A binder for this site on holo-[acyl-carrier-protein] synthase from Nitrospirales faces a mixed chemical problem. Acidic and basic side chains sit side by side, close to aromatic ones, on a surface of helices and loops. Covering such a surface displaces water, so buried charges need partners and nonpolar groups need a close fit.

Target sequence: MIIGIGIDLVRIDRLQAIATRWEDRFLARVYTCAERDECFARATPFPALAGRFALKEAMFKALGTGWNSGISWVEVEVFTDGTGKPMIRTSGKVHELLDSKKASTIHVTASHDGDYAIGQVILTKDDCEK

Starting antibody Fv: VH: QVQLQQSGADLVRPGASVKLSCTASGFNIRRKFMHWVKQRPEQGLEWIGRIMAAFGDIKYAPKFQDKATLTADTSSNTAYLQLSSLTSEDTAVYYCGRNDESISWGQGTTLTVSS VL: DIVMTQSQKLMSTSVGDRVSITCKASQIVGDDVAWYQQKPGQSPKPLIYLASKRQTGVPDRFTGSGSGTDFTLTINNVQSDDLADYFCLQRFDPPYTFGAGTKLELK

In silico complex, binder last:
């Protein structure tokens, strides 16, 4: 059963401008060390960073919460499996919110083209009994 | 261990150019904002600029824009500060720094410009 | 350019005292202020970032406070090893700028 859907669209150039303006104050606030290590290993890191940003925003939308609810960006960590598919793991307040909603699976996808990256999150729970 | 090893003291003539080096160990300079500062006893610490090699972004303080050139060689894990058209005003200690929680500096390089 | 003013150039203290070193920005810099310690012949050592957060490995007797334009580094229970120059740095708006420093010495 679907219990939340979120989508977010991110301008890659705007994200890059924020990162060049604020440097590690922005990057360390939004991205984990592992996310930064993976993205900066790429020849063009900002499409990947923007995709992860879009997925984090999509997660907050799927949870129905905003920035001012005491959550942190790094509580949503985007990583890839062995096939390169994006996955999310959670911690802190975000993890507690997922547990309270009885979310069993976090489905994610991201893409980028031209000036934009897009991320989508769908939260489902198992229907073990009806 | 995270360390920044800067090149040794240098004595140069006015009008020359010099390239100061800063070699990192324990981290990849491609993935960090690397800063340079100038320190003179009477003028204190002055920020020269910084470089982020992962996306080719360089920013200079306006007073150093025609004096300094920042580069990085990721294969040697080394950042460079090139200073051109040297004058006695360029006599200083120069620090490179890694940006993380805060900026952590190398041991410094003393540059002396003497006629 | 944002000017960072440390009004006290020299402060005399005794071991065990509490010392407050101030730094004033010429315009609002939020909490984007760091504090550094520098001893003769050494590079600056980071103490505080984001106005109030201690760098890893810095003793808890060092505390930072303030926001906006007025910032304070407080050293509680001063040790002889704390005798050094102390600088503030703003990283809110390039060019990033340092205070002129405050030297802490024993009476």
């Amino acid at each position: 059963m679907i219990i939340g859907i979120g989508i977010d669209l991110v301008r890659i150039d705007r994200l890059q401008a924020i990162a060049t303006r604020w440097e590690d104050r922005f990057l360390a606030r939004v991205y984990t060390c592992a996310e930064r290590d993976e993205c900066f290993a790429r020849a063009t890191p900002f499409p990947a960073l923007a995709g992860r940003f879009a997925l984090k925003e999509a997660m907050f939308k799927a949870l129905g919460t905003g920035w001012n609810s005491g959550i942190s960006w790094v509580e949503v960590e985007v990583f890839t499996d062995g096939t390169g598919k994006p996955m999310i793991r959670t911690s802190g307040k975000v993890h507690e919110l997922l547990d309270s909603k009885k979310a069993s699976t976090i489905h994610v996808t991201a893409s980028h083209d031209g000036d934009y990256a897009i991320g989508q999150v769908i939260l489902t729970k198992d229907d073990c009994e009806k | 261990q995270v360390q920044l090893q800067q090149s040794g003291a240098d004595l140069v003539r006015p009008g020359a150019s010099v390239k100061l080096s800063c070699t990192a160990s324990g981290f990849n300079i491609r993935r960090k904002f690397m800063h340079w500062v100038k320190q003179r006893p009477e003028q204190g610490l002055e920020w020269i600029g910084r470089i982020m090699a992962a996306f080719g972004d360089i920013k200079y303080a306006p007073k150093f824009q025609d004096k300094a050139t920042l580069t990085a060689d990721t294969s040697s894990n080394t950042a460079y500060l090139q200073l051109s058209s040297l004058t006695s005003e360029d006599t200083a200690v120069y620090y490179c720094g890694r940006n993380d929680e805060s900026i952590s500096w190398g041991q410094g390089t003393t540059l002396t410009v003497s006629s | 350019d944002i000017v960072m003013t440390q009004s006290q150039k020299l402060m005399s203290t005794s071991v065990g005292d509490r010392v407050s070193i101030t730094c004033k920005a010429s315009q609002i810099v939020g909490d984007d202020v760091a504090w550094y310690q520098q001893k003769p012949g050494q590079s600056p050592k980071p103490l505080i970032y984001l106005a109030s957060k201690r760098q890893t490995g810095v003793p808890d007797r060092f505390t930072g406070s303030g926001s906006g334009t007025d910032f304070t580094l407080t050293i509680n229970n001063v040790q002889s090893d704390d005798l050094a120059d102390y600088f503030c740095l703003q990283r809110f708006d390039p060019p990033y700028t340092f205070g002129a420093g405050t030297k802490l010495e024993l009476k």

The structures and binding outcomes described here were all computed, and none was measured. Antibody residues carry HC or LC, for heavy or light chain, and are numbered sequentially along each chain. Residues without a prefix belong to the target.

In the starting model, HC CDR2 lay against F40, P45 and F46. Both chains surrounded E23, while LC D93 and LC D32 formed salt bridges with R21 and R25.

The first step, HC N99G in CDR3, increased predicted affinity. The asparagine had hydrogen-bonded to E23, whereas the glycine only grazed D24, and HC D57 also loosened against T20. These losses do not explain a gain, though glycine may have relieved crowding or let the loop bend more easily. This design became the current lead.

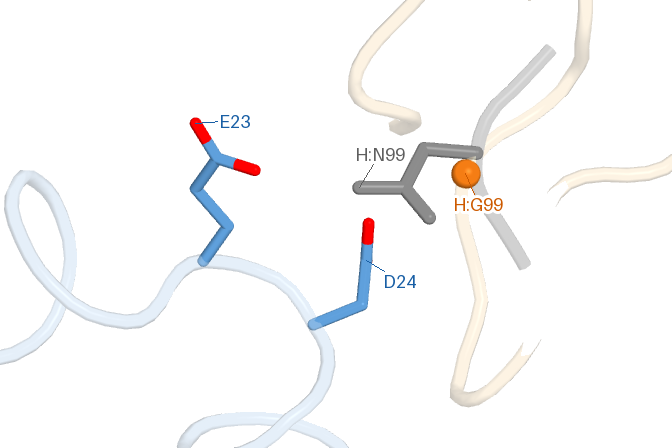
HC N99G near E23 and D24, with the old side chain in gray, the new one in orange and target residues in blue. Throughout, dashed lines are the polar contacts of just the one model drawn; some don't hold up in repeat predictions, and the text doesn't count them.

With HC F55M/D57Q and LC F92E, computed binding went down. In CDR2, the methionine kept the phenylalanine's contacts with F40 and F46 and added A19 and T20, and the glutamine settled against T20. The glutamate in LC CDR3 gained a salt bridge with R21 but gave up packing on W22. Removing aromatic rings may have cost more than the new contacts repaid, but no single swap could be blamed.

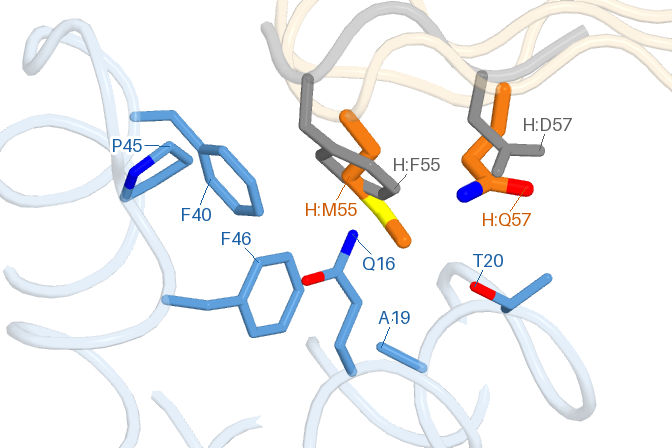
HC F55M/D57Q with Q16, A19, T20, F40, P45 and F46.

HC R50V, in CDR2, was predicted to impair binding. The arginine had lain against E23, paired with its charge and hydrogen-bonded to the T20 backbone. Valine, short and nonpolar, scarcely reached E23. HC K59 took up a salt bridge with that glutamate, but apparently could not replace everything the arginine had supplied.

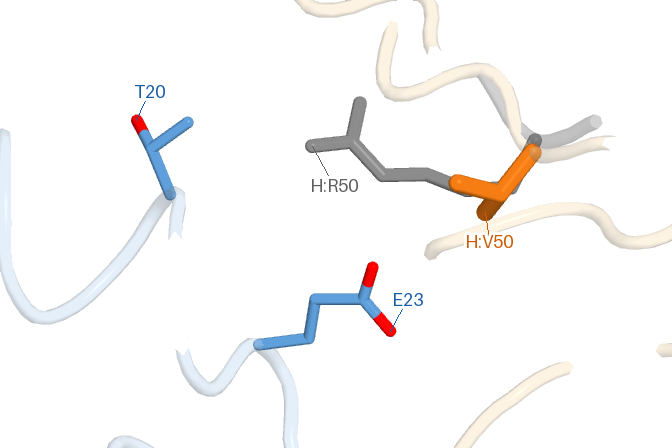
HC R50V beside T20 and E23.

HC R31N left predicted affinity about the same. In the current lead, this CDR1 arginine rested on F40 and A41, and the asparagine retained only F40. The long, charged side chain therefore seemed dispensable. The swap was not kept at this step.

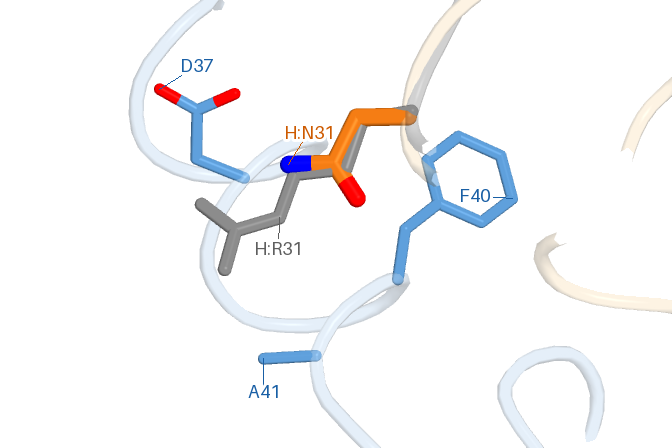
HC R31N near D37, F40 and A41.

The next step combined HC F33L/D57T/D100A, and predicted affinity fell sharply. Beforehand, HC F33 in CDR1 had packed on E23, while HC D57 only brushed T20, and HC D100 in CDR3 brushed D24 and A28. The variant could not be placed reliably on the target, so its contacts were unknown. Loss of the ring against E23 was a plausible but unisolated cause.

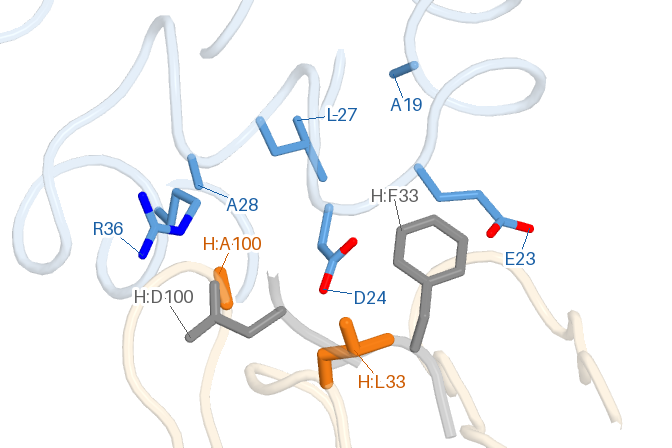
HC F33L/D100A with A19, E23, D24, L27, A28 and R36.

For LC F92W, computed binding was essentially unchanged. Like phenylalanine, tryptophan packed on W22 and made a backbone hydrogen bond to R21. The larger ring evidently fitted without adding anything useful, and the current lead stayed as it was.

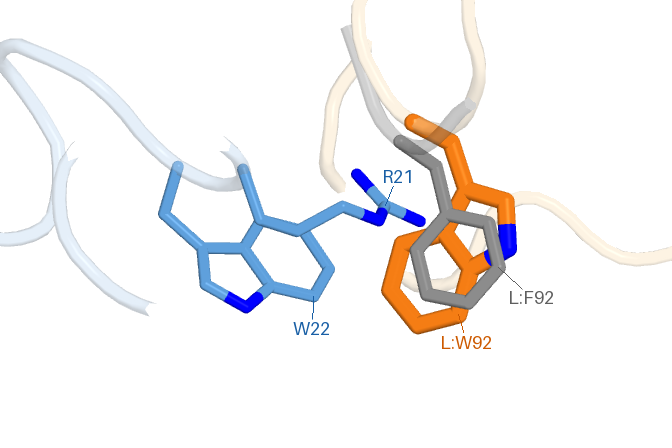
LC F92W beside R21 and W22.

HC D57L/G99A together with LC D32Y had a strongly negative predicted effect. The leucine and alanine remained marginal to T20 and D24, respectively. In LC CDR1, the tyrosine replaced a salt bridge to R25 with packing on W22 and R25. LC Y96 switched its hydrogen bond from E23 to R25, and HC A54 and HC R30 lost contacts with F40 and R42. Removing the charge partner of R25 may have unsettled the interface, although the other swaps could have contributed.

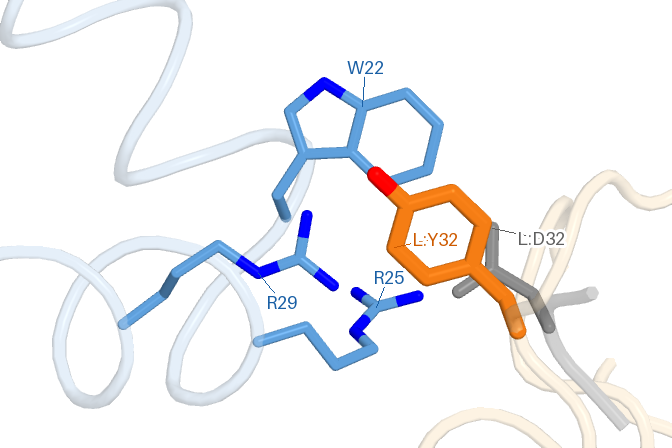
LC D32Y with W22, R25 and R29.

Predicted affinity decreased with LC F92L/D93N/Y96F, all in CDR3. Leucine preserved the contacts with R21 and W22, but asparagine reduced the R21 salt bridge to a hydrogen bond. Phenylalanine, lacking tyrosine's hydroxyl, lost the hydrogen bond to E23 and most of the packing there. LC R91 also let go of E23. New contacts formed around R25, including a salt bridge from LC D31, yet weaker polar pairing with R21 and E23 probably outweighed them.

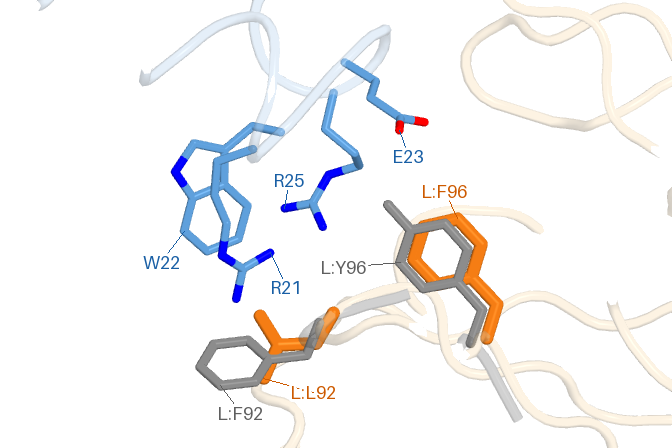
LC F92L/Y96F with R21, W22, E23 and R25.

When HC R31N/A54V was joined by LC Y96K, predicted affinity rose. The asparagine again kept F40. The valine in CDR2 extended alanine's packing on F40 to P45, while neighboring HC F55 gained A19 and L27, and HC D57 returned to T20. The lysine exchanged tyrosine's hydrogen bond and packing for a salt bridge with E23, and LC R91 moved from E23 to D24. Since HC R31N alone had been neutral, fuller nonpolar packing, the new charge pairing or both likely accounted for the gain. All three swaps entered the current lead.

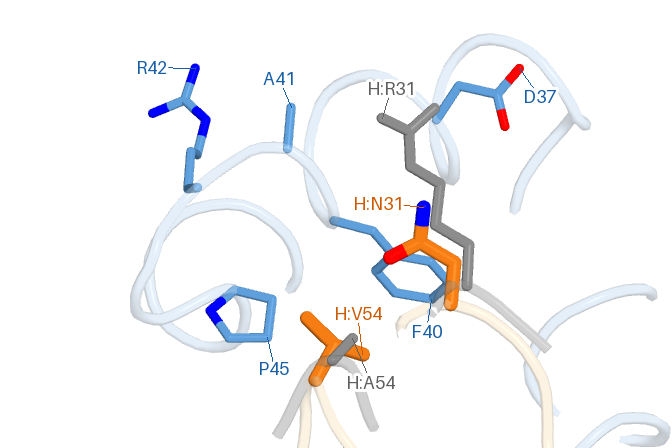
HC R31N/A54V with D37, F40, A41, R42 and P45.

HC D100Y made computed binding go down. The aspartate had sat close to the like-charged D24, and tyrosine replaced that apparent repulsion with packing and a backbone hydrogen bond. However, LC R91 lost its salt bridge with D24. A swap that looked helpful locally may thus have displaced a more valuable interaction from the other chain.

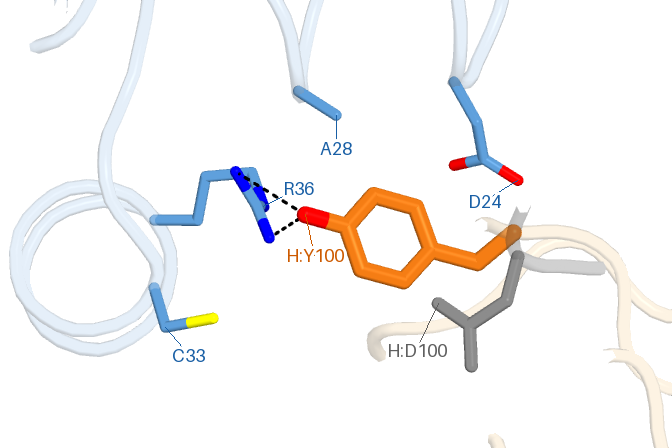
HC D100Y with D24, A28, C33 and R36.

In CDR2 of the other chain, LC L50Y was predicted to improve binding. The leucine had made no consistent contact with the target, whereas the tyrosine packed on R25. An aromatic face suits arginine's flat, positive guanidinium group, and here it was added without sacrificing an acidic partner. The swap was carried into the current lead.

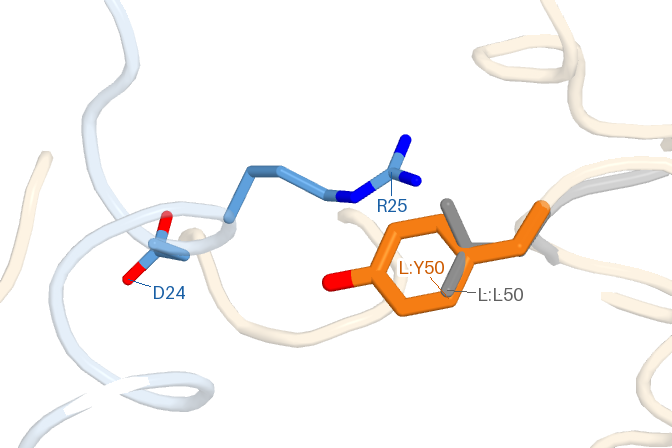
LC L50Y near D24 and R25.

Combining HC M52F with LC R91P/D93E produced a large decrease in predicted affinity. The phenylalanine in CDR2 still packed on F40, and the glutamate kept the salt bridge with R21. The proline contacted R25 but could not maintain arginine's salt bridge with D24. Meanwhile HC F55 left A19, L27 and F40 and met Q16, and HC K32 approached the like-charged R36. Both the charged and nonpolar regions were disturbed, and the responsibility could not be divided among the swaps.

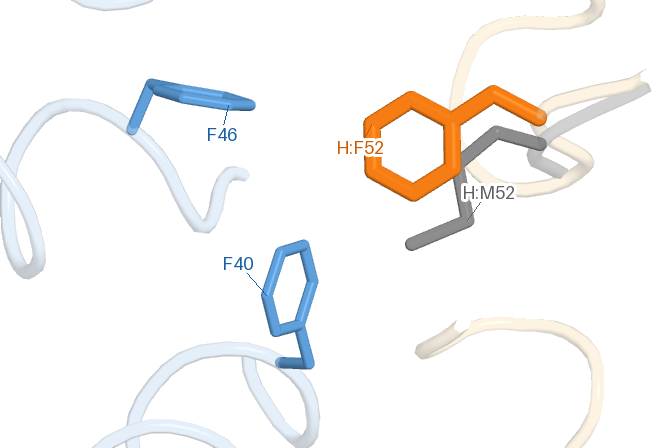
HC M52F beside F40 and F46.

The predicted effect of HC G99Y was negative. Despite its size, tyrosine hardly touched D24, just like glycine. HC F33 gained packing on L27, but the salt bridge between LC R91 and D24 disappeared. As with the original asparagine, a side chain here seemed to be more hindrance than help.

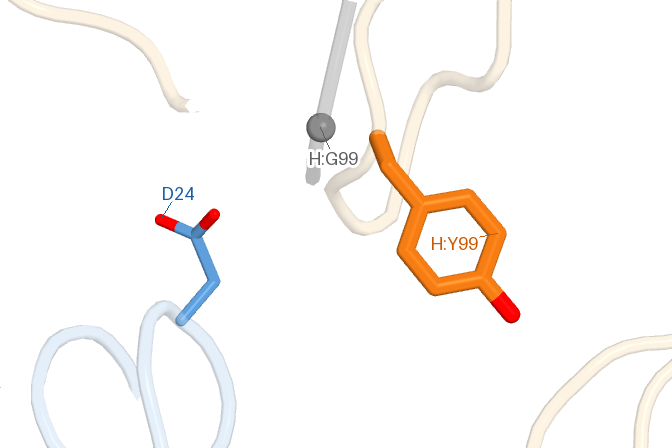
HC G99Y near D24.

With HC F33L/G99L and LC F92Y, computed binding dropped steeply. The original residues had packed on E23, grazed D24 and engaged R21 and W22, respectively. No trustworthy arrangement of the complex emerged to show their replacements' contacts. Both variants with this problem contained HC F33L, which cast suspicion on that swap, but it was never tested alone.

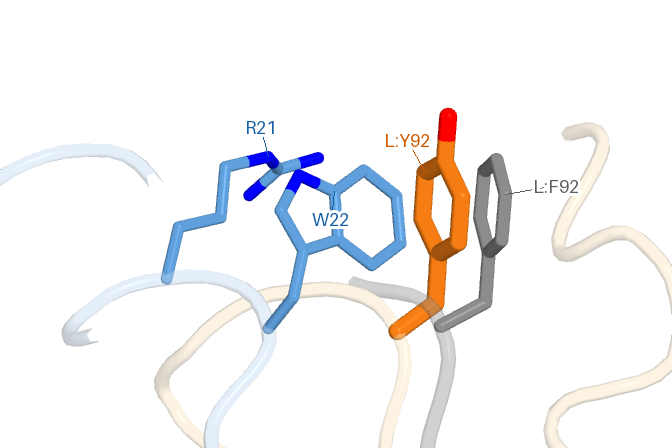
LC F92Y beside R21 and W22.

The best design overall carried HC R31N/A54V/N99G and LC L50Y/Y96K. Its predicted affinity was far higher than that of the start, and its interface was modelled with confidence.

Final design: VH: QVQLQQSGADLVRPGASVKLSCTASGFNIRNKFMHWVKQRPEQGLEWIGRIMAVFGDIKYAPKFQDKATLTADTSSNTAYLQLSSLTSEDTAVYYCGRGDESISWGQGTTLTVSS VL: DIVMTQSQKLMSTSVGDRVSITCKASQIVGDDVAWYQQKPGQSPKPLIYYASKRQTGVPDRFTGSGSGTDFTLTINNVQSDDLADYFCLQRFDPPKTFGAGTKLELK

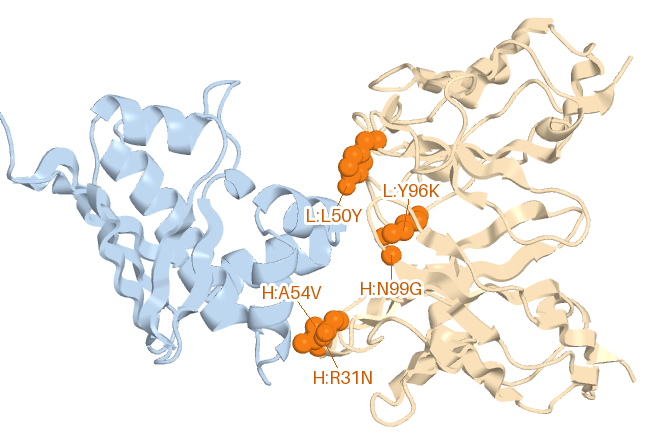
The final complex, with the target in pale blue, the binder in pale orange and side chains that differ from the start as orange spheres.

For this target, the predictions favor a binder that matches each charge with a partner. E23 calls for long basic side chains at HC 50 and LC 96, with HC F33 packed alongside, and D24 for arginine at LC 91. R21 is served by an acid at LC 93, and R25 by acids at LC 31 and LC 32 plus tyrosine at LC 50. The patch around F40, P45 and F46 suits nonpolar residues, here HC M52, HC V54 and HC F55, while W22 accepts either phenylalanine or tryptophan at LC 92.

The predictions argue against shortening HC R50, replacing the glycine at HC 99, or putting a bulky ring at HC 100. More tentatively, because the evidence came from combined swaps, they discourage removing the rings at HC 33 and HC 55 or trading established salt bridges for extra packing.